Side-chain changes in an antibody Fv designed against arsenate reductase

The target was arsenate reductase from Rhodobacterales, possibly a single domain of it: MAVNALTLWHNPRCSKSREMLALLEAEGHAPKLRLYLKEPPERAELSDLIALLGLTPRSFIRKSDPAFKAAGLAPDLTDEAALDAMLAEPRLIQRPVVVWNNTARIGRPPAPLAELFD

The starting Fv, numbered sequentially along each chain, was: VH: EVQLQQSGAEVVRSGASVKLSCTASGFTLNRLPVHWVKQRPEKGLEWIGWILMSGVGRYVPKFQGKATMTADTSSNTAYLQLSSLTSEDTAVYYCNAYRYRKKYAIDYWGQGTLVTVSA VL: DIVMTQSQKFMSTSVGDRVSITCKASQNVKSFVAWYQQKPGQSPKLMIYSASRRYTGVPDRFTGSGSGTDFTLTISNMQSEDLADYFCQQMWSDYSTFGAGTKLELK

In silico complex, binder last:
């Protein structure tokens, strides 16, 4: 995957993720779907995504998901603990994420994507 | 010429339903979400939600159950249905379609449809 | 919900004046703000999008500024045809919201 491409980190069971896909398709895009629950990311891939977003693992992880509490995680967890948790439980990975030409945006809310395609 | 043409004014009884239409000419709705906006005097503008021709859409929670948005690609038309009407539903309803980019923008508004709910 | 506050409901002005209409968001909305003009019996007309970008056909005397939470629509050299209601709208969040409006009136 050395080429510049539009990739959507996608959970088909998530309404926000489906909305983002539909909006991208309506604008005439055909994103490559990264089905991160079916094929969990390696550490480097996830770290690179979070860095591309300009975020930290602890600001990126889904703290409101039931899996967060089920994993025994505290809201003040370290970045390393957050990254480890998402690698162990991919449900904790924030979605959707749109990646284009070395930039990325969380597709919640969808408005930030307007600048991605200019 | 590009426009959004909305259906005519409605006078309807409390408790009934009404279905409003918004038809695009000069472009197709398959490339833009259609937004619905309610305007009452003294209450200003309220955003209801958006819909795509695929049927995917999003509602403000207070309008879930009150409003149902649908679309028909073959007639290039979006619809807003309002159910269980009360006096609070008396308003002008607009459809709006837009795309904002760094180098250009499009922004189309329908002329509005007045709905008057009678007792 | 993100509340968009236009603190002045009415503004008295004269032709030729410089007028500034403000809009404050309850949360950071970046630059995802639009400004609309509305005259009686008409639909809203887009004036400014993305906080500062002038829509096609809008005169140069209309200028948008701000980012984050504080936004301003400025009309330099106000003209009689500019008498209208002006609304801000945030389009950052999942649920877009409008300000209550500011009506420009002649002194």

All structures and effects described here were predicted, and none rests on a binding measurement.

1. Serine in place of VH Arg58, phenylalanine in place of VH Tyr100 and leucine in place of VL Val33 left predicted affinity about the same. In CDR-H2, VH Arg58 had formed a salt bridge with target Glu19 while lying near the like charge of target Lys16, so serine removed both an attraction and a possible repulsion. Neither of the other new residues made steady contact. The Fv shifted, and fresh packing on target Ala26, Pro110 and Pro112 may have offset that lost by VL Trp92. The starting design remained the running best.

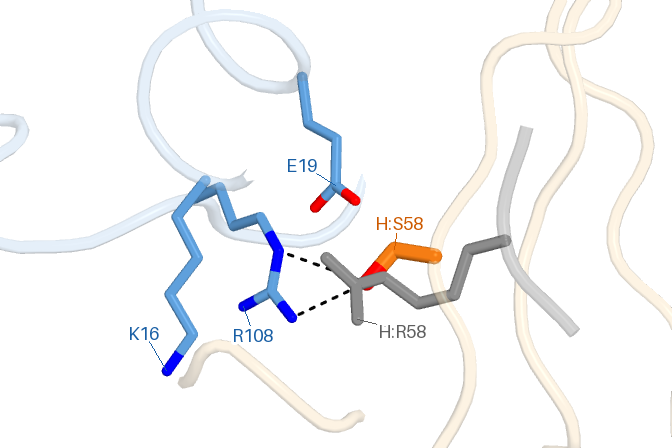
Serine in place of VH Arg58, with the old side chain gray, the new one orange, and target Lys16, Glu19 and Arg108 blue. The close-ups each come from a single predicted structure, whose polar contacts are dashed; the description keeps to bonds found in a majority of the models.

2. Tyrosine in place of VH Leu52 and methionine in place of VH Arg58 were predicted to weaken binding greatly. VH Leu52, also in CDR-H2, had rested against Ala22 and Leu23 on a target helix. A ring may have fitted poorly there, and methionine could not form the salt bridge, but no reliable binding geometry emerged to test either idea.

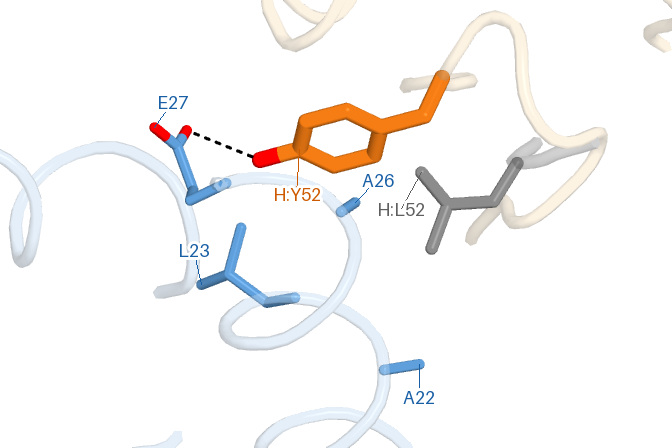
Tyrosine in place of VH Leu52, beside target Ala22, Leu23, Ala26 and Glu27.

3. With glutamine in place of VH Tyr100 and phenylalanine in place of VL Asp94, the design was far inferior by the score. VH Tyr100 in CDR-H3 had only grazed target Ala114, whereas VL Asp94 in CDR-L3 had formed a salt bridge with target Lys16. Losing that charge pair seemed the likelier cause, although the new contacts could not be established.

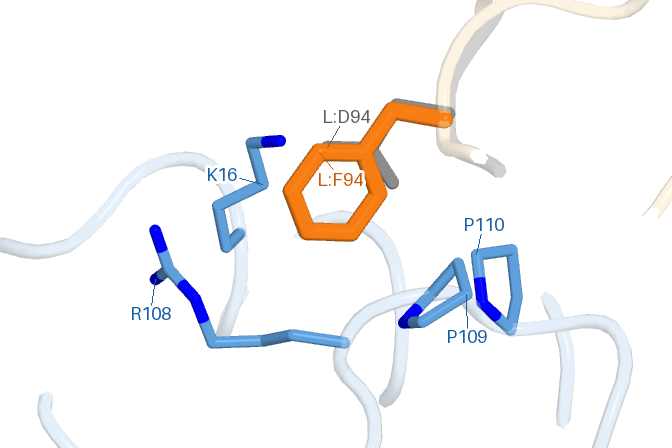
Phenylalanine in place of VL Asp94, overlaid on the earlier pose near target Lys16, Arg108, Pro109 and Pro110.

4. Asparagine in place of VH Ser54 and glutamate in place of VL Asp94 decreased predicted affinity sharply. VH Ser54 in CDR-H2 had scarcely reached target Ala22. Glutamate kept the negative charge but added a methylene group, which may have spoiled the pairing with target Lys16. The placement of the Fv was too uncertain to confirm this.

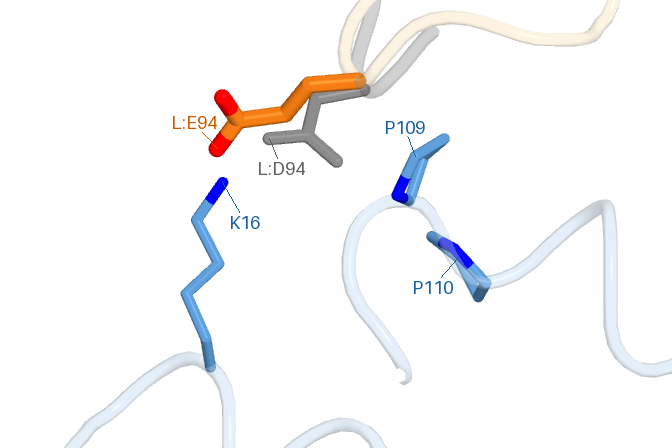
Glutamate in place of VL Asp94, overlaid on the earlier pose near target Lys16, Pro109 and Pro110.

5. Histidine in place of VH Arg101, tyrosine in place of VL Ser93 and asparagine in place of VL Asp94 had a strongly negative predicted effect. Largely neutral side chains replaced the partners in two salt bridges, VH Arg101 with target Glu27 and VL Asp94 with target Lys16. Tyrosine also added bulk where serine had brushed target Pro109. With no dependable model of the complex, any of these could have contributed.

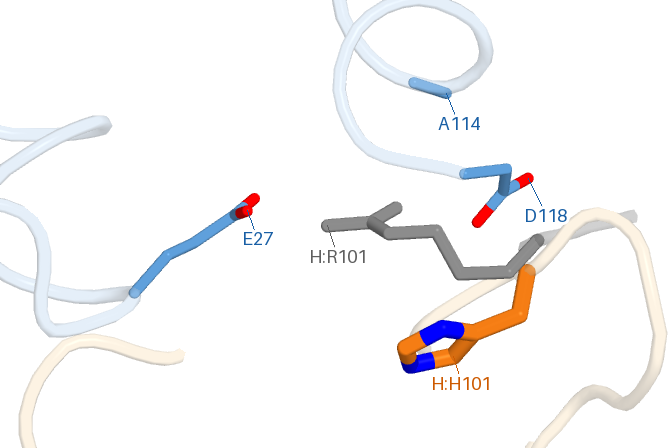
Histidine in place of VH Arg101, overlaid on the earlier pose near target Glu27, Ala114 and Asp118.

6. A design with tryptophan in place of VH Leu52 and glutamate in place of VL Asp94 was predicted to bind much more weakly. Its orientation on the target was unresolved. The indole may have crowded target Ala22 and Leu23, but the longer acid facing target Lys16 was equally suspect.

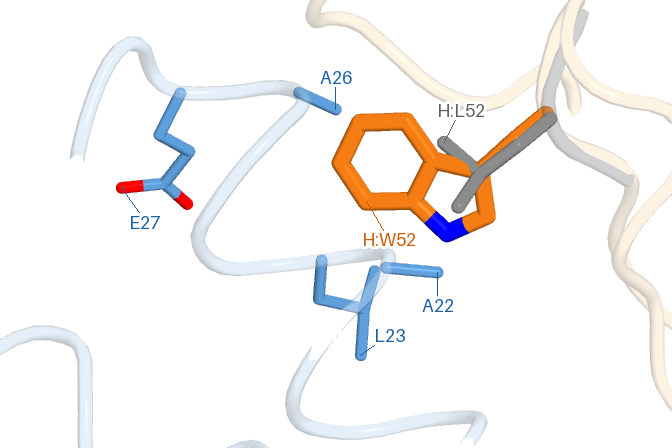
Tryptophan in place of VH Leu52, overlaid on the earlier pose near target Ala22, Leu23, Ala26 and Glu27.

7. Histidine in place of VH Arg31, leucine in place of VH Arg58 and glutamate in place of VL Asp94 gave a design far inferior by the score. VH Arg31 in CDR-H1 had lain just within reach of target Ala26 and Glu27. The other two changes altered the salt-bridge partners of target Glu19 and Lys16, perhaps loosening that end of the helix contact, though no trustworthy pose was obtained.

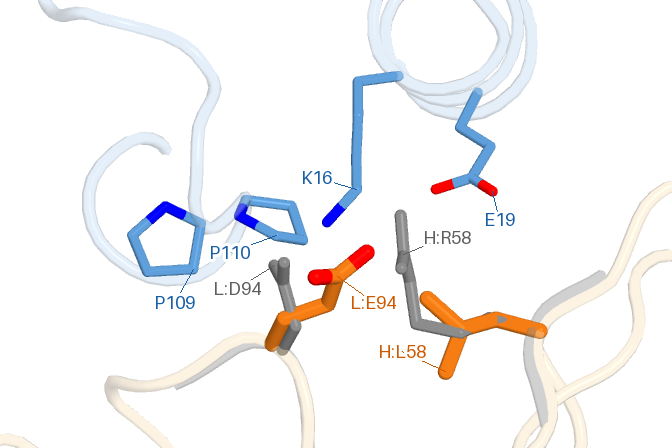
Glutamate in place of VL Asp94 and leucine in place of VH Arg58, overlaid on the earlier pose near target Lys16, Glu19, Pro109 and Pro110.

8. With valine in place of VH Leu52 and tyrosine in place of VH Arg99, predicted affinity decreased steeply. Valine may have been too short to cover target Ala22 and Leu23, while tyrosine removed a CDR-H3 positive charge that had lain against target Glu27. Both inferences rested on the old contacts, since the new ones were indeterminate.

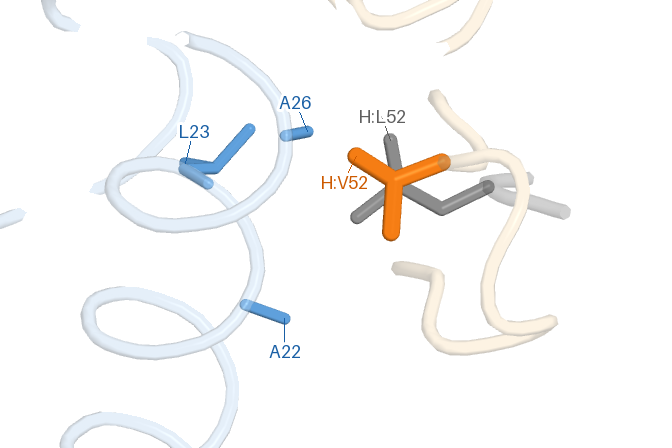
Valine in place of VH Leu52, beside target Ala22, Leu23 and Ala26.

9. Leucine in place of VH Arg31, glycine in place of VH Ser54 and leucine in place of VH Arg99 were predicted to weaken binding severely. Both arginines had been near target Glu27, so a loss of charge complementarity was plausible, but the Fv could not be placed with confidence. The running best was still the starting design.

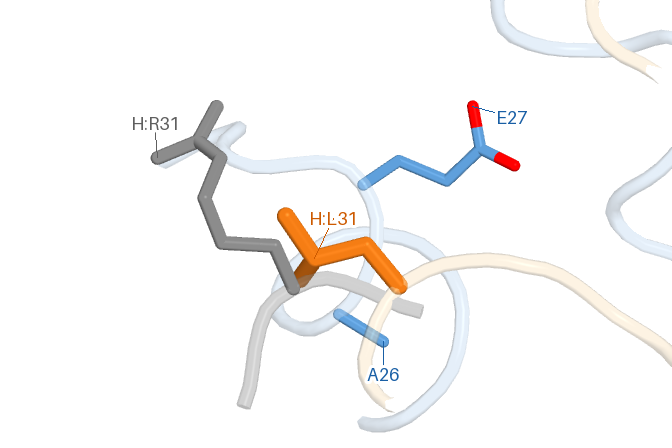
Leucine in place of VH Arg31, beside target Ala26 and Glu27.

10. For tyrosine in place of VL Phe32 and glutamate in place of VL Asp94, the predicted effect was large and negative. VL Phe32 in CDR-L1 had lain against target Ala111, Pro112 and Glu115, and no reliable structure showed what the added hydroxyl did. This glutamate had now accompanied four large losses, which implicated it without isolating it.

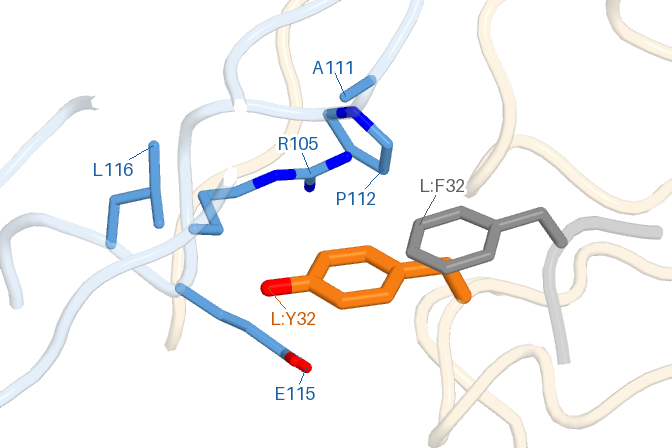
Tyrosine in place of VL Phe32, beside target Ala111, Pro112, Glu115 and Leu116.

11. Glycine in place of VH Arg101, leucine in place of VL Val33 and glutamine in place of VL Trp92 increased predicted affinity. Glycine gave up the salt bridge to target Glu27, and VL Leu33 made no steady contact. In CDR-L3, tryptophan had covered target Pro109 and Pro112, whereas glutamine only grazed target Arg108. The gains lay elsewhere: VH His35 and VH Trp50 met target Pro110, VH Pro33 met target Leu23, and VH Arg58 was no longer close to target Lys16, although VH Arg99 lost contact with target Glu27. Removing bulk may have let VH settle more closely. All three changes passed into the running best.

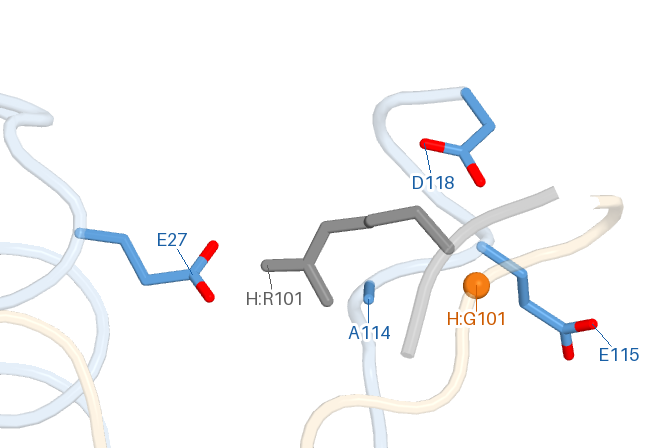
Glycine in place of VH Arg101, beside target Glu27, Ala114, Glu115 and Asp118.

12. Arginine in place of VH Gly101 and aspartate in place of VL Phe32 were predicted to strengthen binding. Where glycine had made only marginal contact, the restored arginine bridged to target Glu27, hydrogen-bonded to the backbone of target Pro112 and lay against target Phe117. Its neighbour VH Lys102 gained a main-chain hydrogen bond with target Ala114 and packing with target Leu116. VL Asp32 lost the ring's contact with target Pro112 and sat near the like charge of target Glu115, so its own contacts did not explain the gain. Both changes were carried forward, and the result suggested that glycine had not been the useful part of design 11.

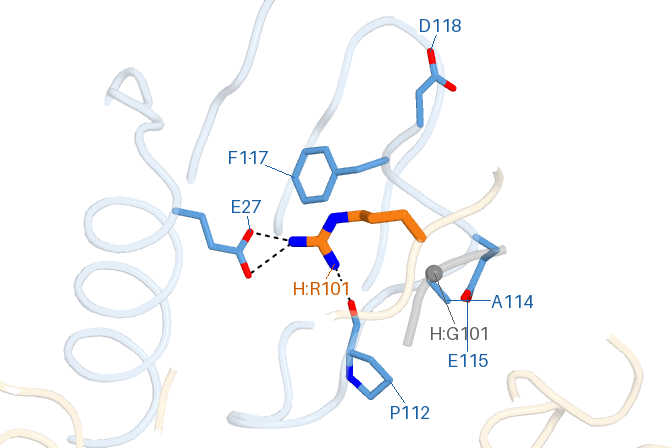
Arginine in place of VH Gly101, beside target Glu27, Pro112, Ala114, Phe117 and Asp118.

13. Phenylalanine in place of each of VH His35, VH Trp50 and VH Tyr104 made the design inferior to the running best by the score. VH Phe35 kept the contact with target Pro110, and VH Phe104 lost only a slight touch on target Asp118. In CDR-H2, however, VH Trp50 had spanned target Glu19, Leu23 and Pro110, while the smaller ring reached Glu19 and Pro109. The lost hydrophobic packing was the likeliest cause, and none of the changes was kept.

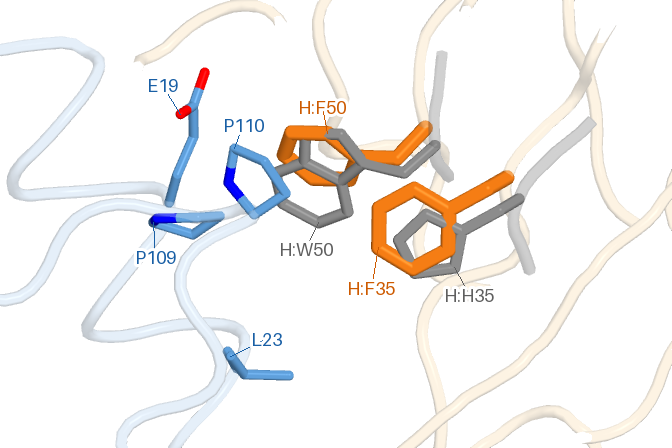
Phenylalanine in place of both VH Trp50 and VH His35, beside target Glu19, Leu23, Pro109 and Pro110.

14. With phenylalanine in place of VH Tyr100 as its only change, the design was predicted to bind more tightly, and it became the running best. Both rings lay against target Pro112. Elsewhere, VH Leu52 reached target Ala26 and VL Arg53 formed a salt bridge with target Glu115, while VH Lys102 lost one with target Asp118. Removing the hydroxyl may have allowed a small readjustment. In design 1 the same phenylalanine had made no steady contact, so its benefit probably depended on the surrounding residues.

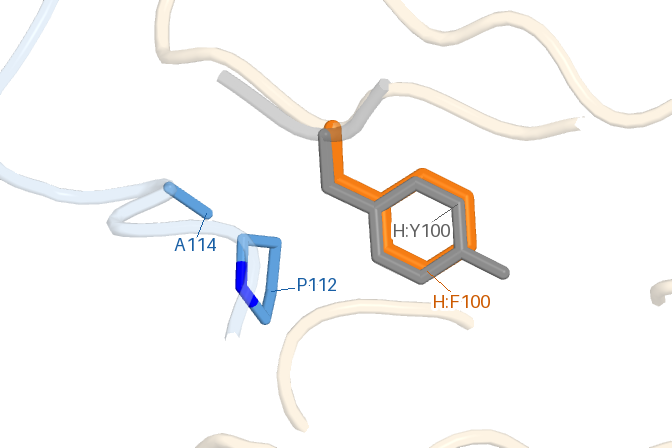
Phenylalanine in place of VH Tyr100, beside target Pro112 and Ala114.

Design 14 was the best overall, far superior to the start by the score and with a confidently predicted interface. It differed from the start by VH Phe100, VL Asp32, VL Leu33 and VL Gln92: VH: EVQLQQSGAEVVRSGASVKLSCTASGFTLNRLPVHWVKQRPEKGLEWIGWILMSGVGRYVPKFQGKATMTADTSSNTAYLQLSSLTSEDTAVYYCNAYRFRKKYAIDYWGQGTLVTVSA VL: DIVMTQSQKFMSTSVGDRVSITCKASQNVKSDLAWYQQKPGQSPKLMIYSASRRYTGVPDRFTGSGSGTDFTLTISNMQSEDLADYFCQQMQSDYSTFGAGTKLELK

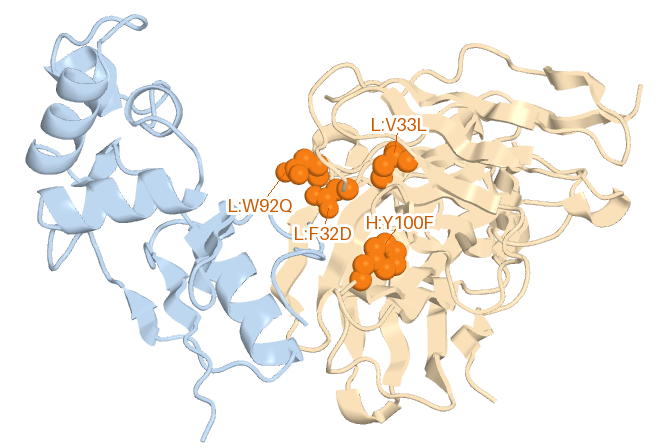
The final complex, with the target pale blue, the binder pale orange and the side chains that differ from the start as orange spheres.

Against this target, the predictions favored a hydrophobic centre bordered by complementary charges. At the centre, they favored a broad aromatic at VH 50 spanning target Leu23 and Pro110, leucine at VH 52 against the helix, and phenylalanine at VH 100 on target Pro112. Around it, they favored aspartate at VL 94 for target Lys16, and arginines at VH 58 for target Glu19, at VH 99 and VH 101 for target Glu27, and at VL 53 for target Glu115. The backbone of VH Lys102 held the target's terminal loop.

The changes to avoid were any tested replacement of VL Asp94, VH Leu52 or VH Arg99, and a smaller ring at VH 50, although each was tried only alongside others. VH Arg58 could be given up in one combination, and the bulky VL Trp92 appeared dispensable.